Side-chain changes in a minibinder against an ArnR1-like protein

Our target is an ArnR1-like winged helix-turn-helix domain-containing protein from the TACK group of archaea, possibly just one domain of it. The site is a largely helical surface, with hydrophobic side chains bordered by charged ones and by a loop near the N-terminus.

Here is the target: MVLVWNVAYMRSSFEIIAEILTTAKNGAKKTRIMYRCGLSYKFVQKYLDLLLETGLLMTGSSYHTTDKGMGFLRKYQNLELLLNTS

And here is the starting binder, 91 residues long: MSMLEIIAEVIAENPDEDPWDVLELAIERLEEAGFVTGEELEEMLELAREARRKGDKMANFALATKRPKDMLFYVAFLYDDVQELMRREAQ

Folding the sequences together gives this model.
Amino acid sequence: MVLVWNVAYMRSSFEIIAEILTTAKNGAKKTRIMYRCGLSYKFVQKYLDLLLETGLLMTGSSYHTTDKGMGFLRKYQNLELLLNTS
Amino acid sequence: MSMLEIIAEVIAENPDEDPWDVLELAIERLEEAGFVTGEELEEMLELAREARRKGDKMANFALATKRPKDMLFYVAFLYDDVQELMRREAQ
């Protein structure tokens, strides 16, 4: 809990984005995204702004991963093995 | 040297360079080390330059971190054949 910042610095930007997109597949409020991804309010807002601007997420009553976001997630999953061999 | 180590070295050697220029240097170094062919290098550079020209926000965000892992991930996105990269890394 107190070490949330250390976990975030250890993950790649793409890894964090994939966790957000996974969490928001069926809709998620910001607080759930923060909890499930281990991100502070300020840090998660930076990613949410990026994802909305790029069209990987959309917002309404909650955040939802778009079809474009699902495509990104699938590409990330195909590449995850490369990162796990490091 | 692994791909990650090569990329880390290129980033460390070019601390004041534009991240997009560093990306191109990294891809060139990966070709020199045998991870991609010369033809693949040219294709990846073309894709990177198109992304740069269009102002691809995801790429700009990832490259601005200057973390070797973020750059490796973006390189793998440009290459688009994860299994072949893994095969070459294992050699």

Every structure and binding effect we will discuss is a computed prediction, and nothing has been measured.

The binder meets the target mainly through two helices. Helix 4 lies against target F14, I17, Y47 and L50, and helix 5 runs from target S12 and S13 across F14 to L79 and L83. Each step alters the best design so far, which I call the working design, and is compared with it. Changes always refer to binder positions.

We begin with R67H, in a binder loop, where the arginine hydrogen-bonds to the backbone of target R11. The result is a far better predicted binder, and it becomes the working design. The histidine bonds to the backbone of target V7 and M10 and rests against both and S12, while binder D70 gains a bond to the backbone of target F14. A compact ring probably lets this stretch of the target settle closer.

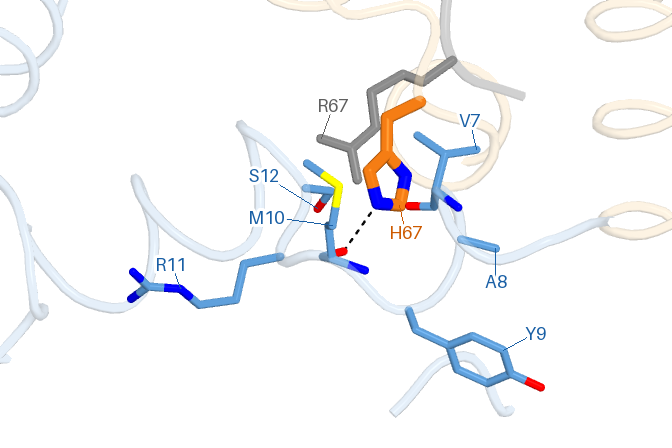
R67H beside target V7 through S12, with the old side chain in gray, the new one in orange and target residues in blue. Here and below, any dashes link polar atoms that lie close in one sampled model; the text goes by what most predictions agree on, which may be fewer bonds.

Next is E9K, on helix 1, where the glutamate has no lasting contact with the target. This is predicted to destabilize the complex, so E9 stays. The lysine makes no lasting contact either, and although binder K69 gains a salt bridge to target E80, the contacts do not explain the loss.

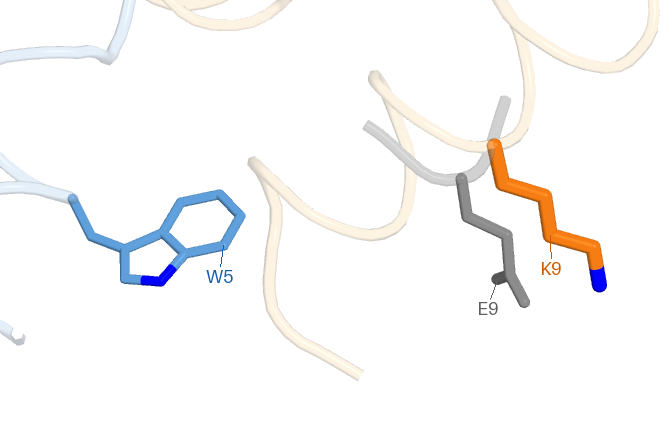
E9K, shown with target W5.

On helix 5, D80S replaces an aspartate that forms a salt bridge with target K75. We get a better predicted binder and carry the serine forward. It hardly reaches K75, so the bridge seems dispensable, perhaps because an exposed ion pair barely repays the cost of shedding water.

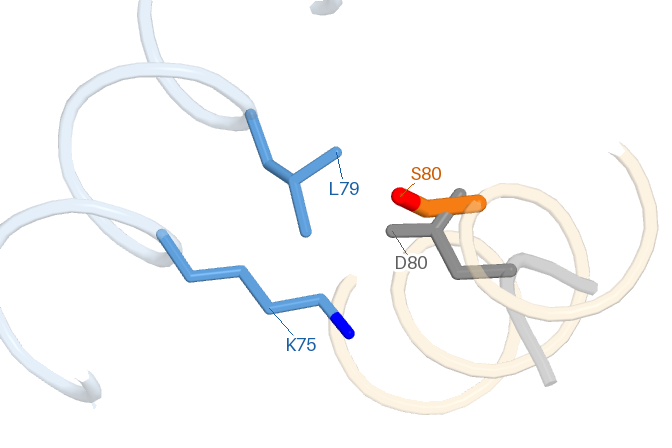
D80S near target K75 and L79.

F77L, on the same helix, removes a ring that lies against target F14, F72, K75 and L79. Predicted binding is about the same, and we keep F77. Leucine touches only K75 and L79, which suggests that the ring's extra reach adds little.

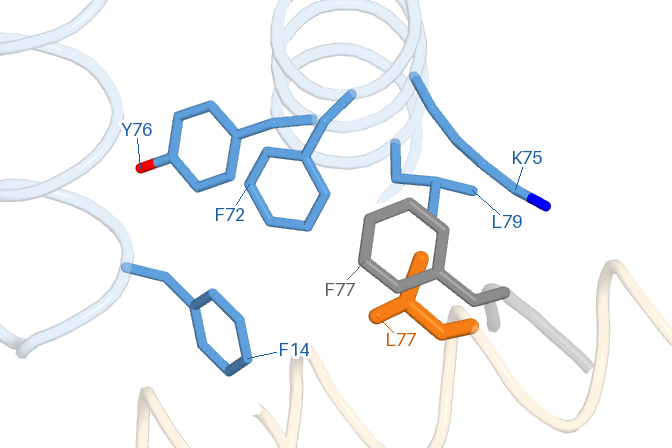
F77L among target F14, F72, K75, Y76 and L79.

Now consider D70H. This helix 5 aspartate sits against target S12, S13 and F14, hydrogen-bonding to the S13 side chain and the backbone of S13 and F14. The variant is a far poorer predicted binder and is dropped. No reliable bound arrangement emerges, so we have no new contacts to inspect. A small carboxylate suits the free backbone NH groups at the start of a target helix, and histidine probably cannot fill that role.

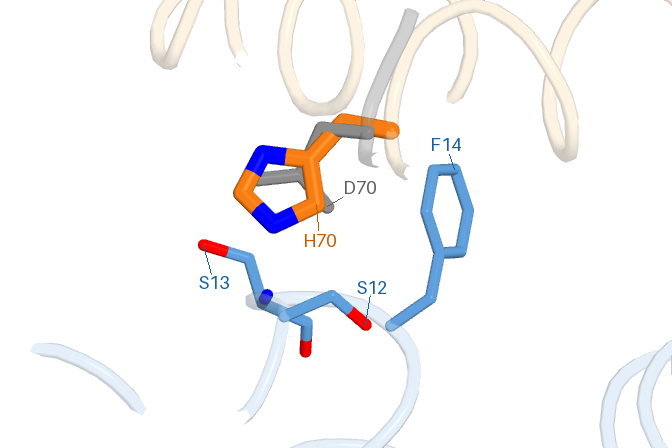
D70H with target S12, S13 and F14.

L72V shortens a helix 5 side chain that touches target L83. The change is predicted to destabilize the complex, and leucine remains. Valine still touches L83, so the cause may be a looser fit or valine's weaker preference for helices.

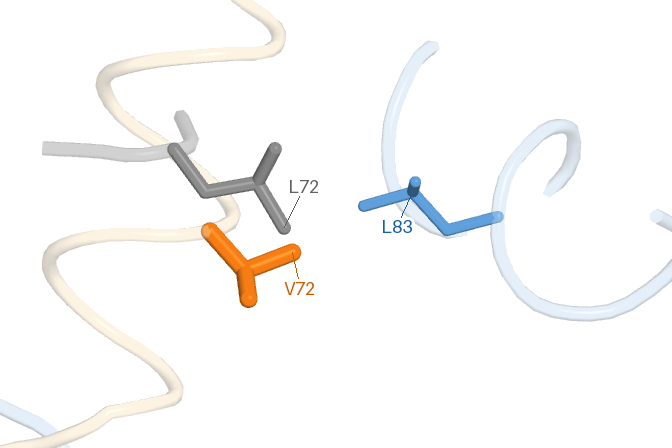
L72V next to target L83.

The next step is I7V+F73M. Binder I7, on helix 1, has no persistent target contact, while F73, on helix 5, sits among target F14, Y76, L79, E80 and L83. Together the changes are predicted to stabilize the complex, and both enter the working design. Methionine keeps the same neighbors, and the valine stays off the target. A flexible chain may fit this patch more comfortably, but we cannot divide the credit.

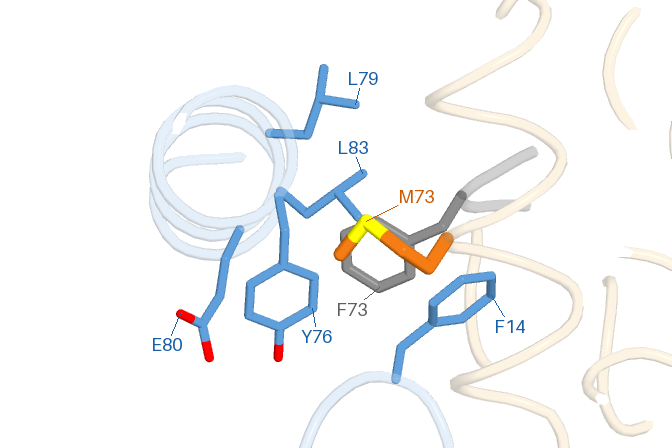
F73M among target F14, Y76, L79, E80 and L83.

M58W+H67W introduces two tryptophans. M58, on helix 4, touches target F14, I17 and L50, and H67 lies against target V7, A8 and S12 while bonding to the M10 backbone. This is a far poorer predicted binder, so neither is kept. W58 extends to target L56 and F72, and W67 touches target V7 and M10 without the hydrogen bond. Binder D70 also loses its bond to target F14. Despite new contacts elsewhere, the added bulk probably disturbs the polar fit, and either change could be responsible.

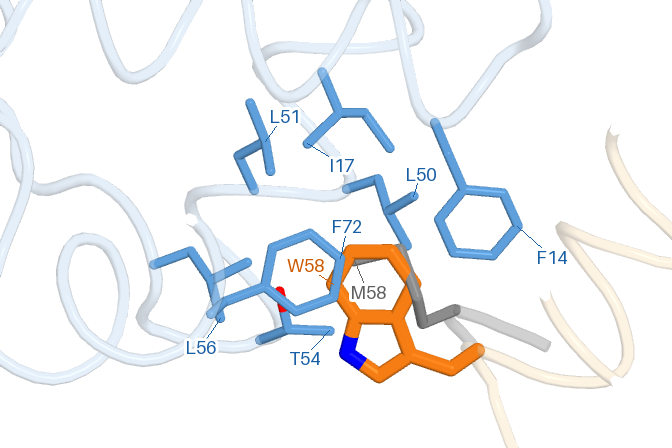
M58W with target residues including F14, I17, L50, L56 and F72.

With M58E, an acid replaces that same methionine against target F14, I17 and L50. It is predicted to destabilize the complex severely, and we discard it. Glutamate leaves those neighbors and touches only target T54, presumably because burying a charge among them is costly.

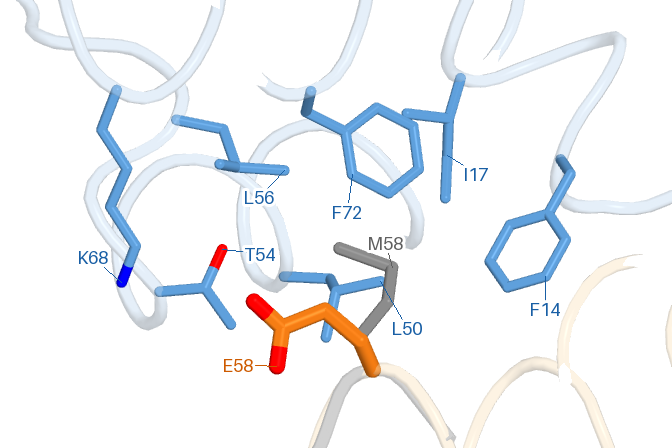
M58E with target residues including F14, I17, L50 and T54.

H67N+M73F replaces the histidine bonded to the target M10 backbone and restores phenylalanine where methionine meets target F14, Y76, L79, E80 and L83. The pair gives a poorer predicted binder, so the working design stands. Asparagine only grazes target R11 and S12, and phenylalanine misses L79. Both losses could matter, although this step does not separate them.

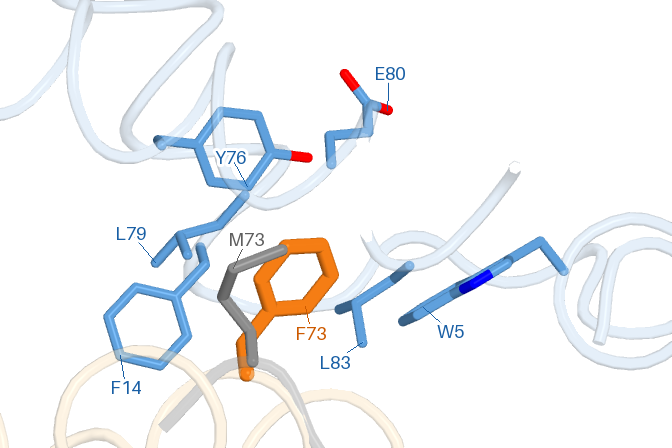
M73F with target W5, F14, Y76, L79, E80 and L83.

We return to binder position 77 with F77P, where the ring now contacts target F14, F72, K75, Y76 and L79. A large destabilization is predicted, and the change is set aside. Proline touches only L79, and binder D81 loses a salt bridge to target K75. Since leucine is tolerated, the likely problem is that proline distorts helix 5.

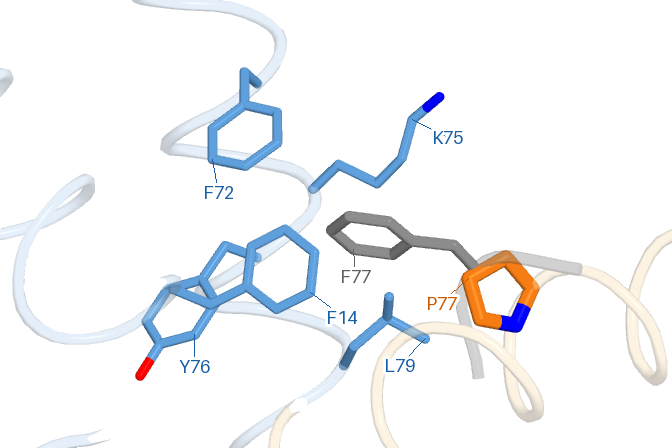
F77P facing target F14, F72, K75, Y76 and L79.

M73R puts a positive charge where methionine touches target F14, Y76, L79, E80 and L83. The outcome is a much poorer predicted binder, and M73 stays. Arginine forms a salt bridge with E80 but gives up L79 and L83, and binder M58 slips off target I17. The ion pair apparently cannot make up for the lost hydrophobic packing.

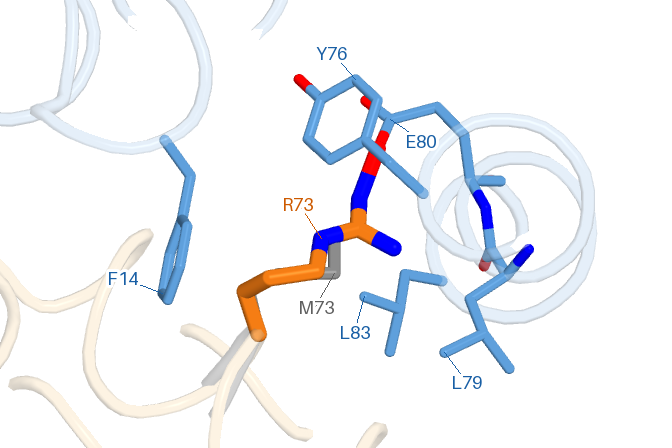
M73R amid target F14, Y76, L79, E80 and L83.

In A12M+M58Y, the helix 1 alanine has no regular target partner, and M58 rests on target F14, I17 and L50. The combination is predicted to destabilize the complex and is not retained. Binder M12 finds no partner either, while tyrosine trades L50 for target F72. The rigid ring may fit less well, though the helix 1 change could contribute.

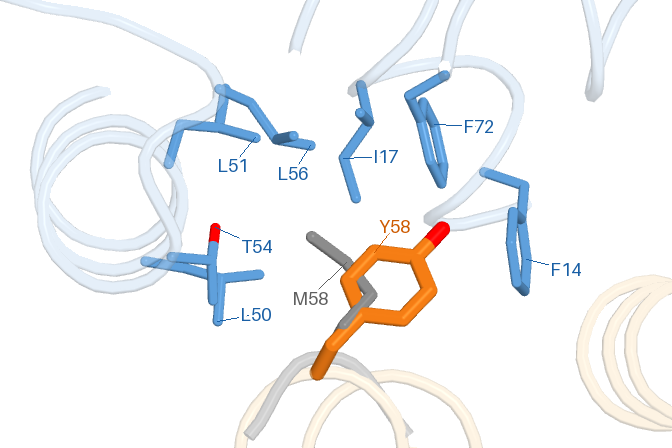
M58Y with target residues including F14, I17, L50 and F72.

M73Y places a tyrosine at the methionine's seat among target F14, Y76, L79, E80 and L83. It makes a poorer predicted binder, so we keep methionine. Tyrosine hydrogen-bonds to E80 but loses L79, suggesting that close nonpolar packing is worth more here than a polar bond.

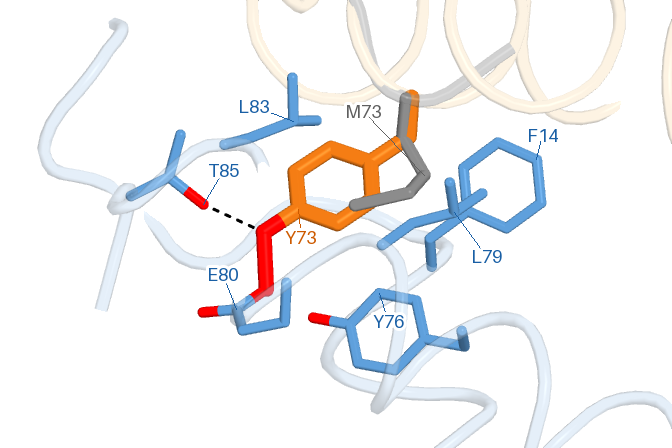
M73Y beside target F14, Y76, L79, E80, L83 and T85.

A62L+D70E enlarges both the helix 4 alanine that touches target F14 and the aspartate bonded to target S13 and F14. This step is predicted to destabilize the complex, and neither change goes forward. Leucine touches S13 and F14, while glutamate keeps the bonds to S13 but loses F14. Binder H67 also loses its bond to target M10. Either larger side chain could be pushing the surfaces apart.

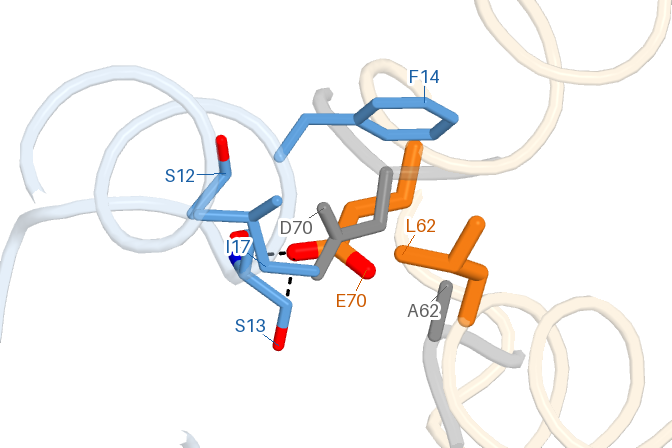
A62L+D70E with target S12, S13, F14 and I17.

F77H offers a polar ring in place of the one against target F14, F72, K75, Y76 and L79. The predicted stability of the complex is essentially unchanged, and F77 remains. Histidine contacts only K75, with a hydrogen bond, again suggesting that broad packing here is optional.

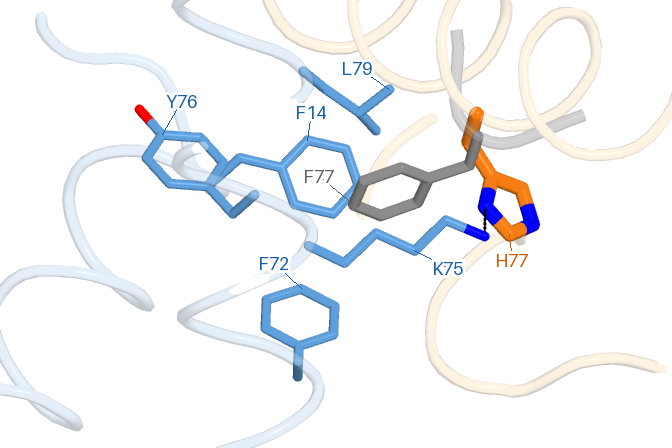
F77H near target F14, F72, K75, Y76 and L79.

A62R brings a long, charged side chain to where alanine meets target F14. We obtain a far poorer predicted binder and keep alanine. The binder shifts on the target, with arginine touching target L50 and pairing with target E53. Binder M58 loses target F14 and I17, and binder F61 loses target S13. There is probably no room for arginine in the original arrangement.

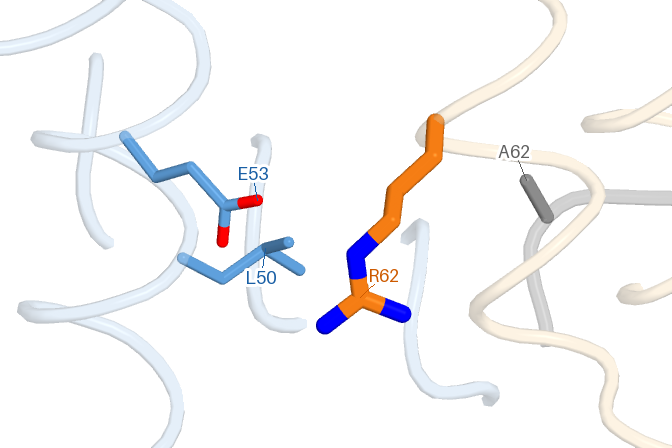
A62R with target L50 and E53, the old binder superimposed on the new pose.

F77K substitutes lysine for the ring contacting target F14, F72, K75, Y76 and L79. This is about as good a predicted binder as the working design, which stays as it is. Lysine touches only L79, and binder A76 loses its contact with that residue. The position may be exposed enough for the charge to remain in water.

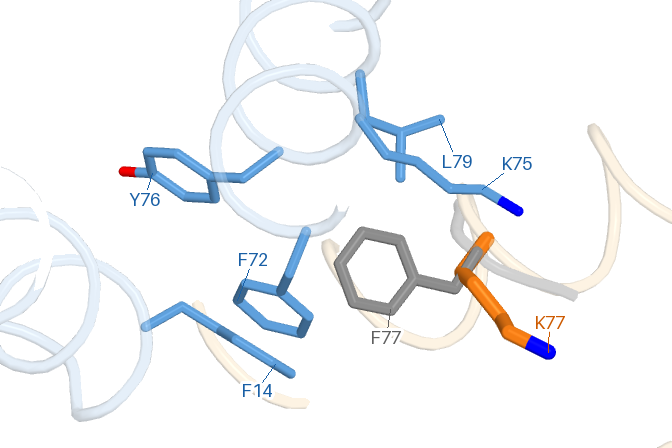
F77K alongside target F14, F72, K75, Y76 and L79.

Y74V replaces a helix 5 tyrosine that only brushes target F14. The change is predicted to stabilize the complex, and we adopt it. Valine sits against F14, and binder M3 gains contact with target L83. Removing the large ring may let the surfaces close more snugly.

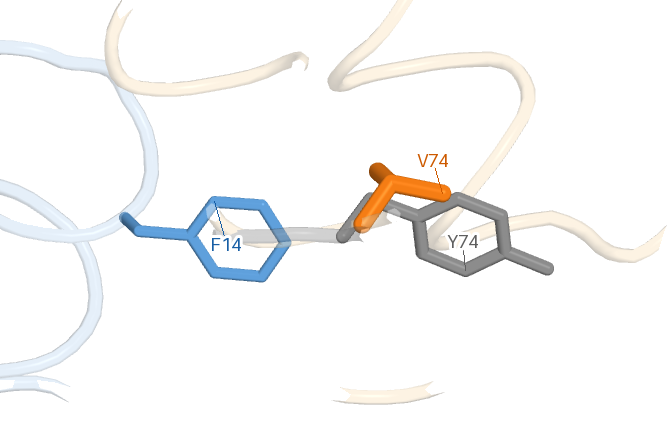
Y74V next to target F14.

That gives us the best design of the series, I7V+R67H+F73M+Y74V+D80S, a far better predicted binder than the start, with a confidently modelled interface.

Its sequence is: MSMLEIVAEVIAENPDEDPWDVLELAIERLEEAGFVTGEELEEMLELAREARRKGDKMANFALATKHPKDMLMVVAFLYSDVQELMRREAQ

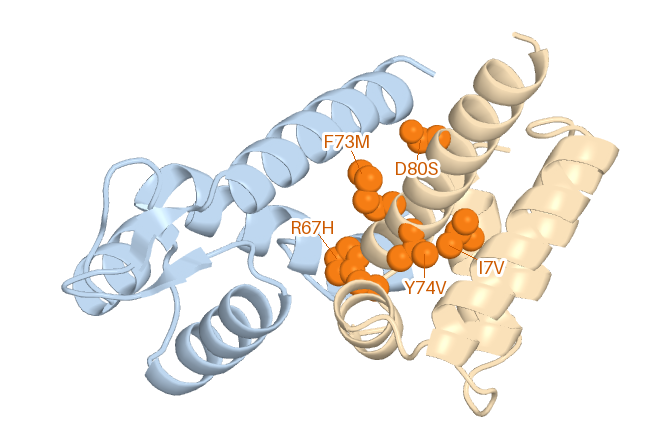
The whole final complex, with the target in pale blue, the binder in pale orange and side chains that differ from the start as orange spheres.

So what does this target want? The predictions favor a close hydrophobic fit around target F14, with flexible methionines at binder positions 58 and 73, a small alanine at 62 and a compact valine at 74. Leucine is preferred to valine at binder position 72, against target L83. Binder F61 covers target Y47 and L50, although no step tests it. On the polar side, they favor aspartate at binder position 70, bonding to target S13 and F14, and histidine at 67 beside the target's loop.

Binder position 77 accepts several kinds of side chain, and serine does better than aspartate at 80. The predictions argue against charge at 58 or 73, tyrosine at 73, arginine at 62, histidine at 70, proline at 77 and lysine at 9. Large rings at 58 also look unfavorable, though they appear only in paired changes. Above all, the predictions favor preserving the hydrophobic packing and backbone hydrogen bonds over trading them for a new salt bridge.